# A nanobody against a tetratricopeptide repeat protein

Our target was a tetratricopeptide repeat protein from Candidatus Microthrix sp.

Target sequence: TPDAVRAHSVSLNKIGDVYRAQGDWTQAEAAYQSSLNIRERLAEQLGTPEALRDHSISLNKLSELQDLVEPGS

Starting nanobody, numbered sequentially along the chain: QVQLVETGGGLVQAGGSLRLSCAASGNISDDYAMGWFRQAPGKQRELVAAILVGDYTKYADSVKGRFTISRDNTKGSVYLQMNSLKPEDTAVYYCAAVSSDEDADPQYYWGRGTQVTVSS

A model of the two together, with the target as the first chain:
Amino acid sequence: TPDAVRAHSVSLNKIGDVYRAQGDWTQAEAAYQSSLNIRERLAEQLGTPEALRDHSISLNKLSELQDLVEPGS
Amino acid sequence: QVQLVETGGGLVQAGGSLRLSCAASGNISDDYAMGWFRQAPGKQRELVAAILVGDYTKYADSVKGRFTISRDNTKGSVYLQMNSLKPEDTAVYYCAAVSSDEDADPQYYWGRGTQVTVSS
Repeated sequence: TPDAVRAHSVSLNKIGDVYRAQGDWTQAEAAYQSSLNIRERLAEQLGTPEALRDHSISLNKLSELQDLVEPGS
Repeated sequence: QVQLVETGGGLVQAGGSLRLSCAASGNISDDYAMGWFRQAPGKQRELVAAILVGDYTKYADSVKGRFTISRDNTKGSVYLQMNSLKPEDTAVYYCAAVSSDEDADPQYYWGRGTQVTVSS
């Protein structure tokens, strides 16, 4: 169901947060990307403000992580 | 307190164009997702277009190629350019903003709506 699929994406973001706190950027990125993929599909399917917010949060998580990995040239 | 105000609605003939504008009366940071929803009489409100963090855009299938969403980050304004309008686009169009800060309670803002009527 959409609620179960959403709950999975929340768990993936939390897993990403744990890896980020441990400095494991590779595993953090993989978890956040998996969550983003789910949320992108949910936003397309549901078109609700909640789904759009979730999608934006996942985009922001990846962007913030990429800044940590490559903070300059 | 944030208020969203839509402008640019009206009556237009099929094939015509309209540009909707949405202005915030308070401070809305650029980490808000903003978008346009519409509701025709007797139908459920549906997403038309959204612009997310990092200027990522989404469109309903029914408007792809005809509508373009954009945002002026310096003004906190969002726009919807509607081209090749059809009678089935007739609806009240609502601007919406939703906070994307995971650490805070979600904040949802809606405008009062602007009527778009497309005559055949």

Every structure and binding effect here was inferred by computation, and none was measured.

## Round 1: Ala50 to Met, Tyr56 to Leu, Lys58 to His, Asp101 to Gln

Carrying Ala50 to Met, Tyr56 to Leu and Lys58 to His in CDR2, plus Asp101 to Gln in CDR3, the nanobody was predicted to bind worse than the start. Neither design docked convincingly, leaving no contacts to explain why. The start remained the running best.

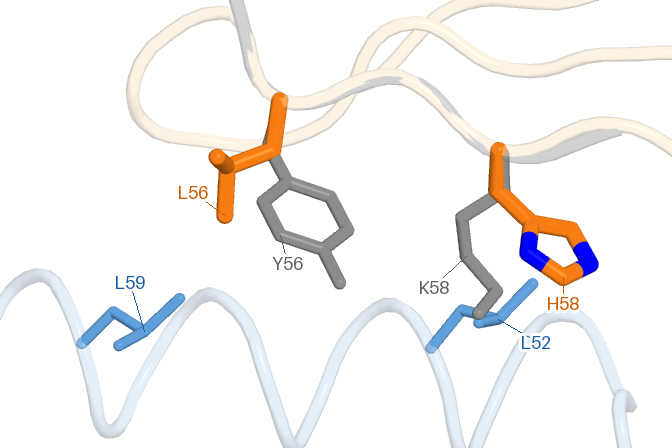
Lys58 to His and Tyr56 to Leu near target Leu52 and Leu59, with old side chains gray, new ones orange and target residues blue. Each close-up shows one of several predicted models, with close polar atoms joined by dashes; the discussion ignores those that don't recur across predictions.

## Round 2: Ser100 to Thr

Computed against the running best, Ser100 to Thr in CDR3 was strongly positive for binding. A credible complex now appeared, with Thr100 resting against target Arg53 and Ser56. Threonine keeps the hydroxyl and adds a methyl group, which may have improved packing or steadied the loop. We kept it.

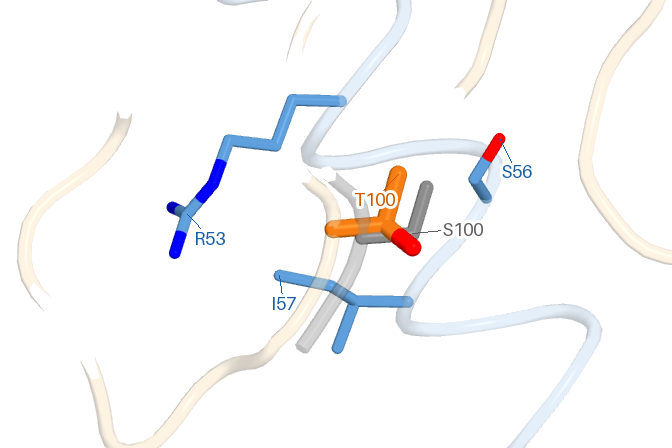
Ser100 to Thr beside target Arg53, Ser56 and Ile57.

## Round 3: Glu102 to Trp

Checked in silico, Glu102 to Trp looked like a major downgrade. This CDR3 glutamate had formed a salt bridge with target Lys61, hydrogen-bonded to Asn13 and leaned on Ile57, despite the like charge of nearby Asp17. With tryptophan, no reliable pose remained. A bulky, neutral ring probably could not serve this polar site.

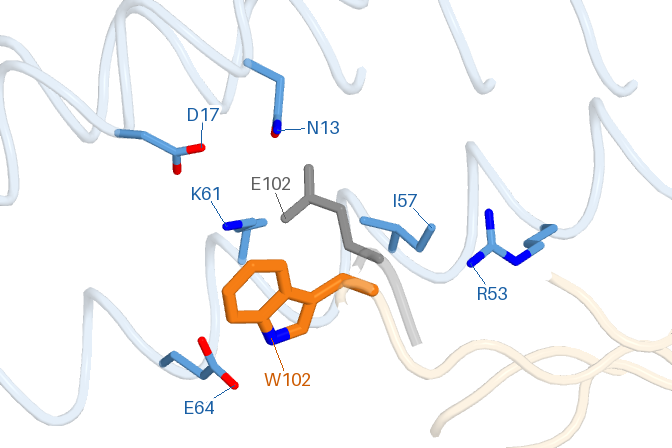
Glu102 to Trp among target Asn13, Asp17, Ile57 and Lys61.

## Round 4: Val53 to Ser

Following Val53 to Ser in CDR2, predicted binding was enhanced. Valine had simply packed against target Ser56. Serine preserved that contact, made a backbone hydrogen bond to the same residue and also hydrogen-bonded to target Asn60. A small polar group seemed to suit these polar neighbors, and it joined the running best.

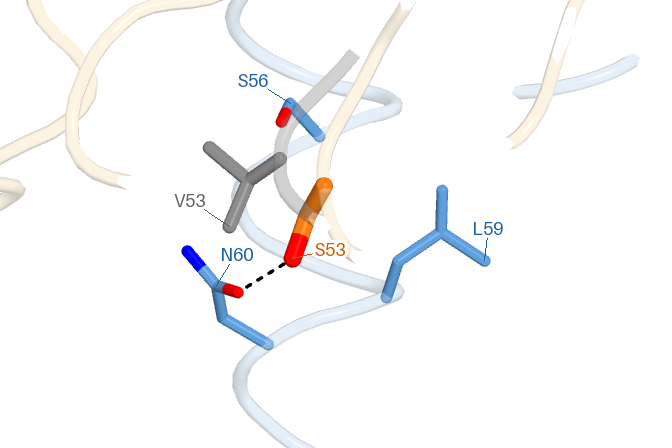
Val53 to Ser near target Ser56, Leu59 and Asn60.

## Round 5: Lys58 to Met

With Lys58 to Met, the nanobody was expected to bind much like the running best. Lysine had lain against target Ala43 and Leu52 and formed a salt bridge with Glu44. Methionine touched them all without the charge, so packing perhaps compensated. Elsewhere, binder Ser53 gained a hydrogen bond to target Ser56's backbone, while binder Tyr108 left target Glu50. Lysine stayed.

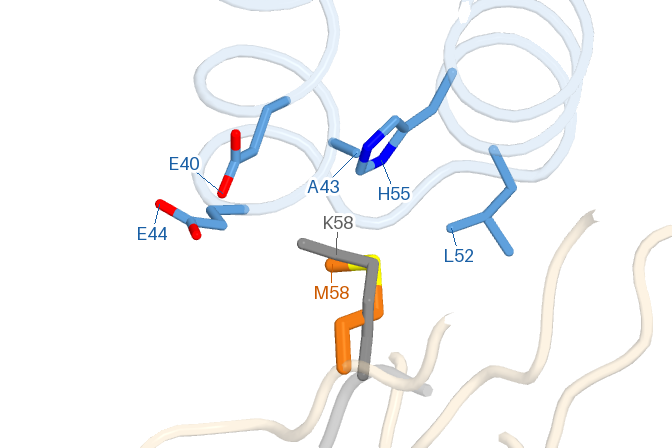
Lys58 to Met beside target Ala43, Glu44 and Leu52.

## Round 6: Leu52 to Met, Tyr56 to Phe, Val98 to Pro, Pro106 to Tyr

The calculation for Leu52 to Met, Tyr56 to Phe, Val98 to Pro and Pro106 to Tyr came out strongly negative for binding. In CDR2, our Leu52 had nestled against the target's own Leu52, His55, Ser56 and Leu59, while our Tyr56 had hydrogen-bonded to target Glu40. In CDR3, Val98 and Pro106 had both touched target Arg53. The variant had no dependable pose, and we could blame no single substitution.

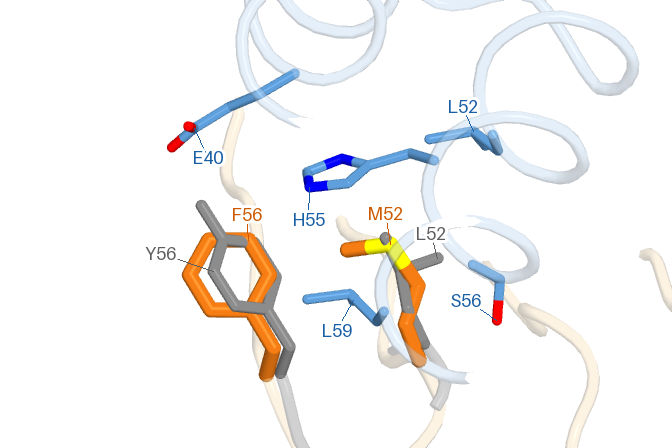
Leu52 to Met and Tyr56 to Phe near target Glu40, Leu52, His55 and Leu59.

## Round 7: Met34 to Val, Gly54 to Leu, Asp101 to Gln, Tyr108 to Ile

Tested in silico, Met34 to Val, Gly54 to Leu, Asp101 to Gln and Tyr108 to Ile together looked like an upgrade. Position 34, in CDR1, had no lasting target contact either way, and the new Leu54 only grazed target Leu59 and Ser63. Gln101 retained a backbone hydrogen bond to target Arg53, and Ile108 covered target Pro49 and Glu50 as tyrosine had.

The clearer changes lay elsewhere. Binder Ser53, Thr100 and Glu102 gained hydrogen bonds involving backbone atoms, with target Ser56, Asn60 and Arg53 respectively, although binder Lys58 lost touch with target Leu52. The loops may have settled better, but no substitution could claim the credit alone. All four went forward.

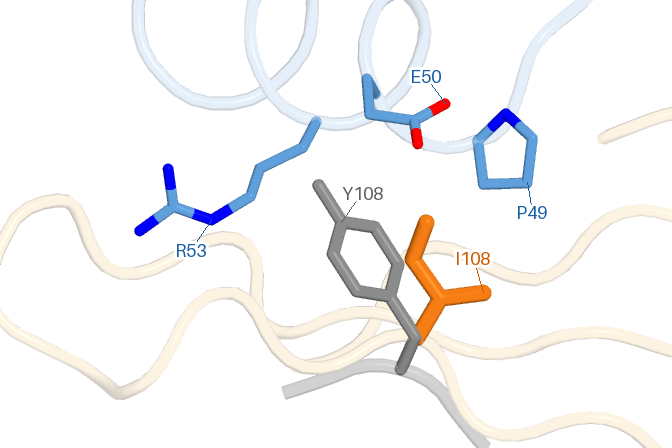
Tyr108 to Ile beside target Pro49, Glu50 and Arg53.

## Round 8: Lys58 to Met

Following Lys58 to Met on this new background, modelled binding was essentially unaltered. Methionine again gave up the salt bridge to target Glu44 while packing on Ala43, Glu44 and Leu52. The trade seemed even, and we retained lysine.

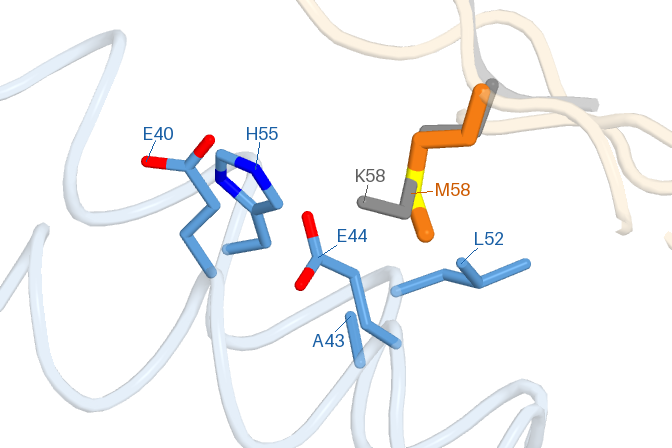
Lys58 to Met near target Ala43, Glu44 and Leu52.

## Round 9: Val98 to Lys

Carrying Val98 to Lys, the nanobody was predicted to bind far worse than the running best. Valine had packed against target Arg53, whereas lysine left no trustworthy pose. A long, positive side chain beside that arginine plausibly brought both crowding and repulsion.

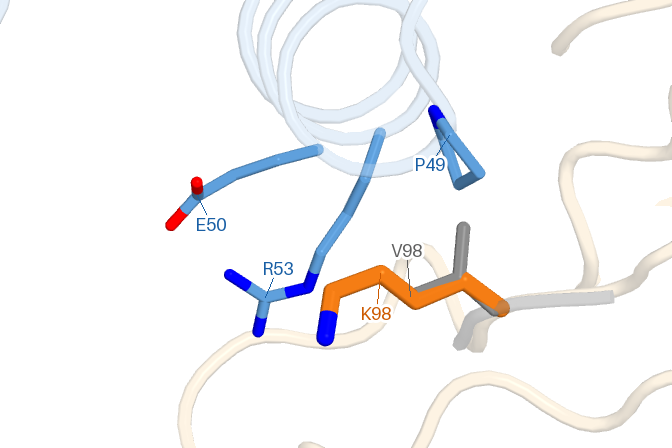
Val98 to Lys near target Pro49, Glu50 and Arg53.

## Round 10: Tyr56 to Gln

Computed against the running best, Tyr56 to Gln was about flat for binding. Tyrosine had hydrogen-bonded to target Glu40 and lain against His55 and Leu59. Glutamine bonded to His55 instead and still touched Leu59, suggesting that the ring was dispensable. Tyrosine stayed.

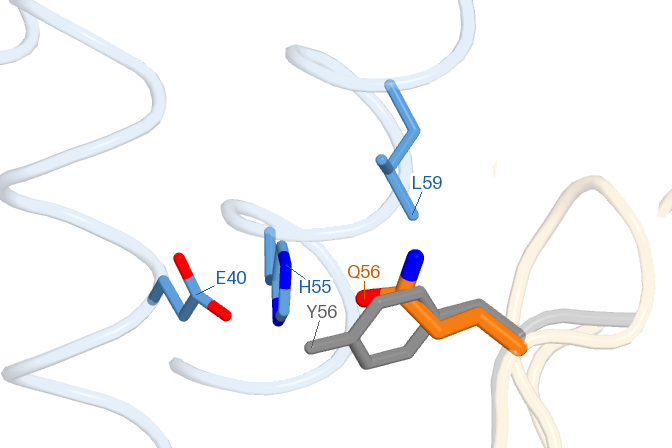
Tyr56 to Gln beside target Glu40, His55 and Leu59.

## Round 11: Ala33 to Arg, Ala96 to Trp, Val98 to Asp, Gln101 to Trp

In the model, Ala33 to Arg, Ala96 to Trp, Val98 to Asp and Gln101 to Trp amounted to a severe downgrade. Both alanines had only brushed the target. Now Arg33 reached target Arg53 and Ser56, Trp96 met target Pro49 and Leu52, and Asp98 formed a salt bridge with Arg53.

But binder positions 99 and 101 lost their backbone hydrogen bonds to that arginine, and binder Ala50 and Leu52 lost packing on target Leu52 and Leu59, respectively. The added bulk may have displaced the loops, though the culprit was not isolated. New contacts, even a salt bridge, had not ensured a better prediction.

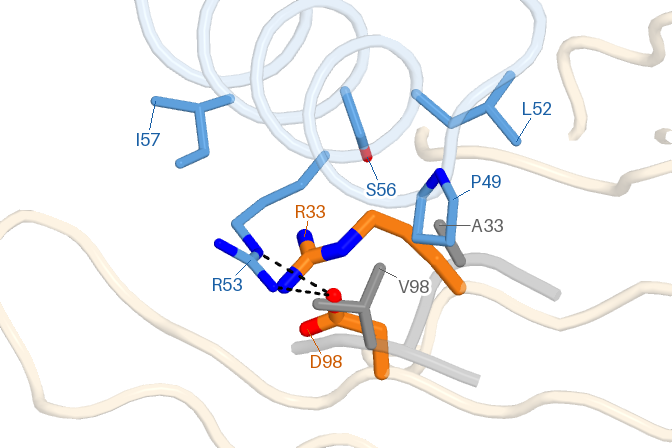
Ala33 to Arg and Val98 to Asp near target Arg53 and Ser56.

## Round 12: Lys58 to Tyr

After Lys58 to Tyr, predicted binding was roughly unchanged. Tyrosine rested on target Glu44, giving up the salt bridge and the contact with Ala43. Like methionine, it suggested that this position did not need a charge. We kept lysine.

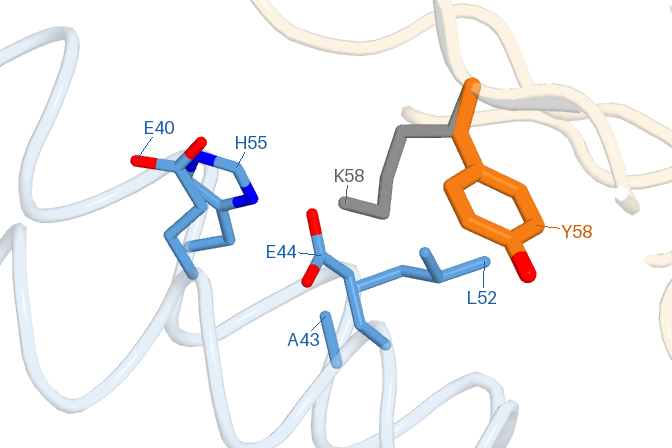
Lys58 to Tyr beside target Ala43 and Glu44.

## Round 13: Leu52 to Arg

With Leu52 to Arg, the nanobody was expected to bind much worse than the running best. Our leucine had sat against target Leu52, His55 and Leu59, and arginine yielded no convincing complex. This largely hydrophobic patch probably could not accommodate a long, charged side chain.

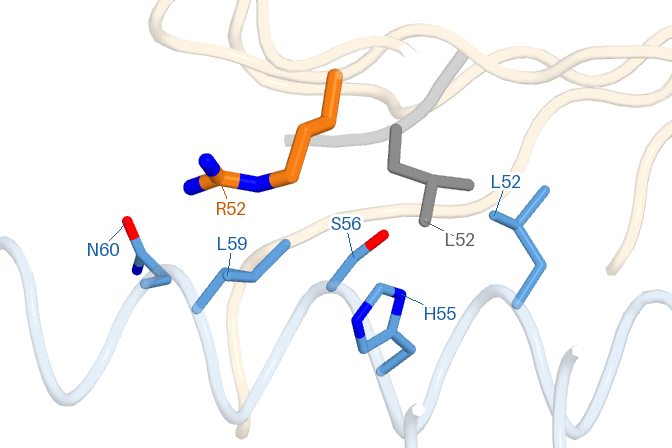
Leu52 to Arg facing target Leu52, His55 and Leu59.

## Round 14: Ala33 to His, Lys58 to Ser, Glu102 to Asp, Ile108 to Leu

Computed together, Ala33 to His, Lys58 to Ser, Glu102 to Asp and Ile108 to Leu were sharply negative for binding. No reliable pose survived. The original residues had touched target Ser56, Glu44, Lys61 and Pro49, respectively, among others. Aspartate, being shorter than glutamate, might have fallen short of Lys61 and Asn13, but the other substitutions could equally have been responsible.

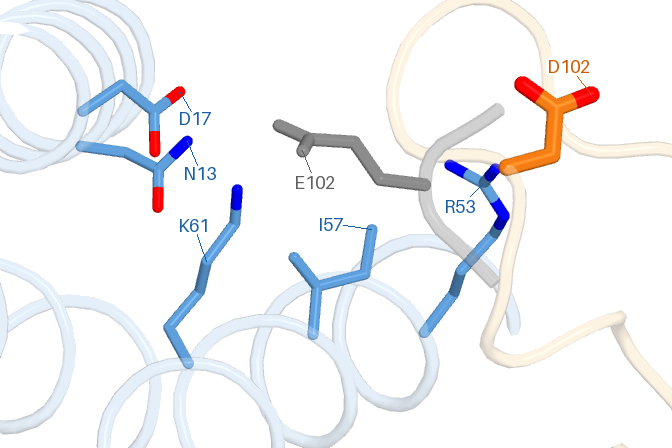
Glu102 to Asp near target Asn13, Asp17 and Lys61.

## Round 15: Leu52 to Ala

Checked in silico, Leu52 to Ala looked like a large downgrade. Alanine abandoned target Leu52, His55 and Leu59 and merely skimmed Ser56. Its neighbors suffered too: binder Leu47 left target Leu52, Ser53 lost its bond to target Ser56's backbone, and Tyr56 lost its bond to target Glu40. Taken with the arginine result, this suggested that leucine's size and hydrophobicity anchored CDR2.

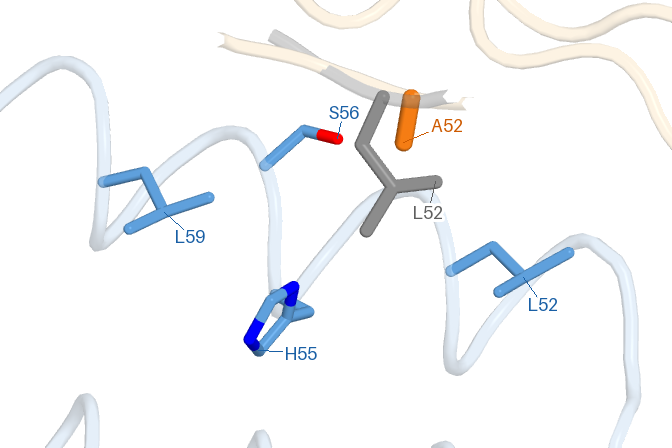
Leu52 to Ala facing target Leu52, His55, Ser56 and Leu59.

## Round 16: Thr100 to Val

Following Thr100 to Val, predicted binding was reduced. Valine still packed on target Ser56, but the backbone hydrogen bond to Asn60 disappeared, perhaps through a shift in the loop. Since serine had also fared worse, this position seemed to prefer having both a branched shape and a hydroxyl. Threonine stayed.

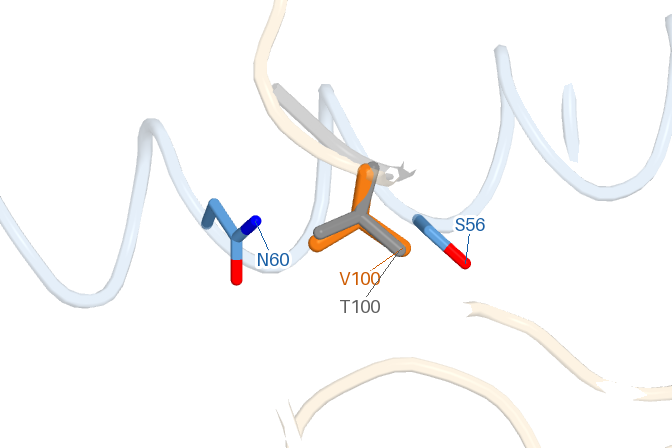
Thr100 to Val beside target Ser56 and Asn60.

## The resulting design

The best design overall came from round 7. It carried Met34 to Val, Val53 to Ser, Gly54 to Leu, Ser100 to Thr, Asp101 to Gln and Tyr108 to Ile. It had a confidently modelled interface and was predicted to bind far better than the start.

Its sequence: QVQLVETGGGLVQAGGSLRLSCAASGNISDDYAVGWFRQAPGKQRELVAAILSLDYTKYADSVKGRFTISRDNTKGSVYLQMNSLKPEDTAVYYCAAVSTQEDADPQIYWGRGTQVTVSS

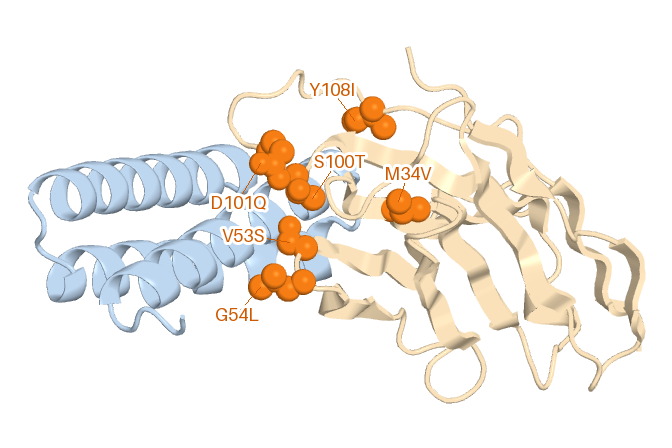
The whole complex, with the target pale blue, the binder pale orange and side chains differing from the start as orange spheres.

## What this target wanted

In CDR2, the predictions favored leucine at binder position 52, filling the patch formed by target Leu52, His55 and Leu59, and a small, polar serine at 53, facing target Ser56 and Asn60. In CDR3, they favored threonine at 100, compact valine at 98 against target Arg53, and glutamate at 102 reaching target Lys61 and Asn13. Binder residues 99, 101, 102 and 104 held Arg53 through backbone hydrogen bonds, while binder Phe37, Ile108 and Trp110 covered target Pro49.

There was more latitude at binder position 56, which tolerated glutamine, and at 58, which tolerated methionine or tyrosine. The predictions argued against shrinking or charging position 52, placing lysine at 98, removing the hydroxyl at 100 or putting a bulky aromatic at 102.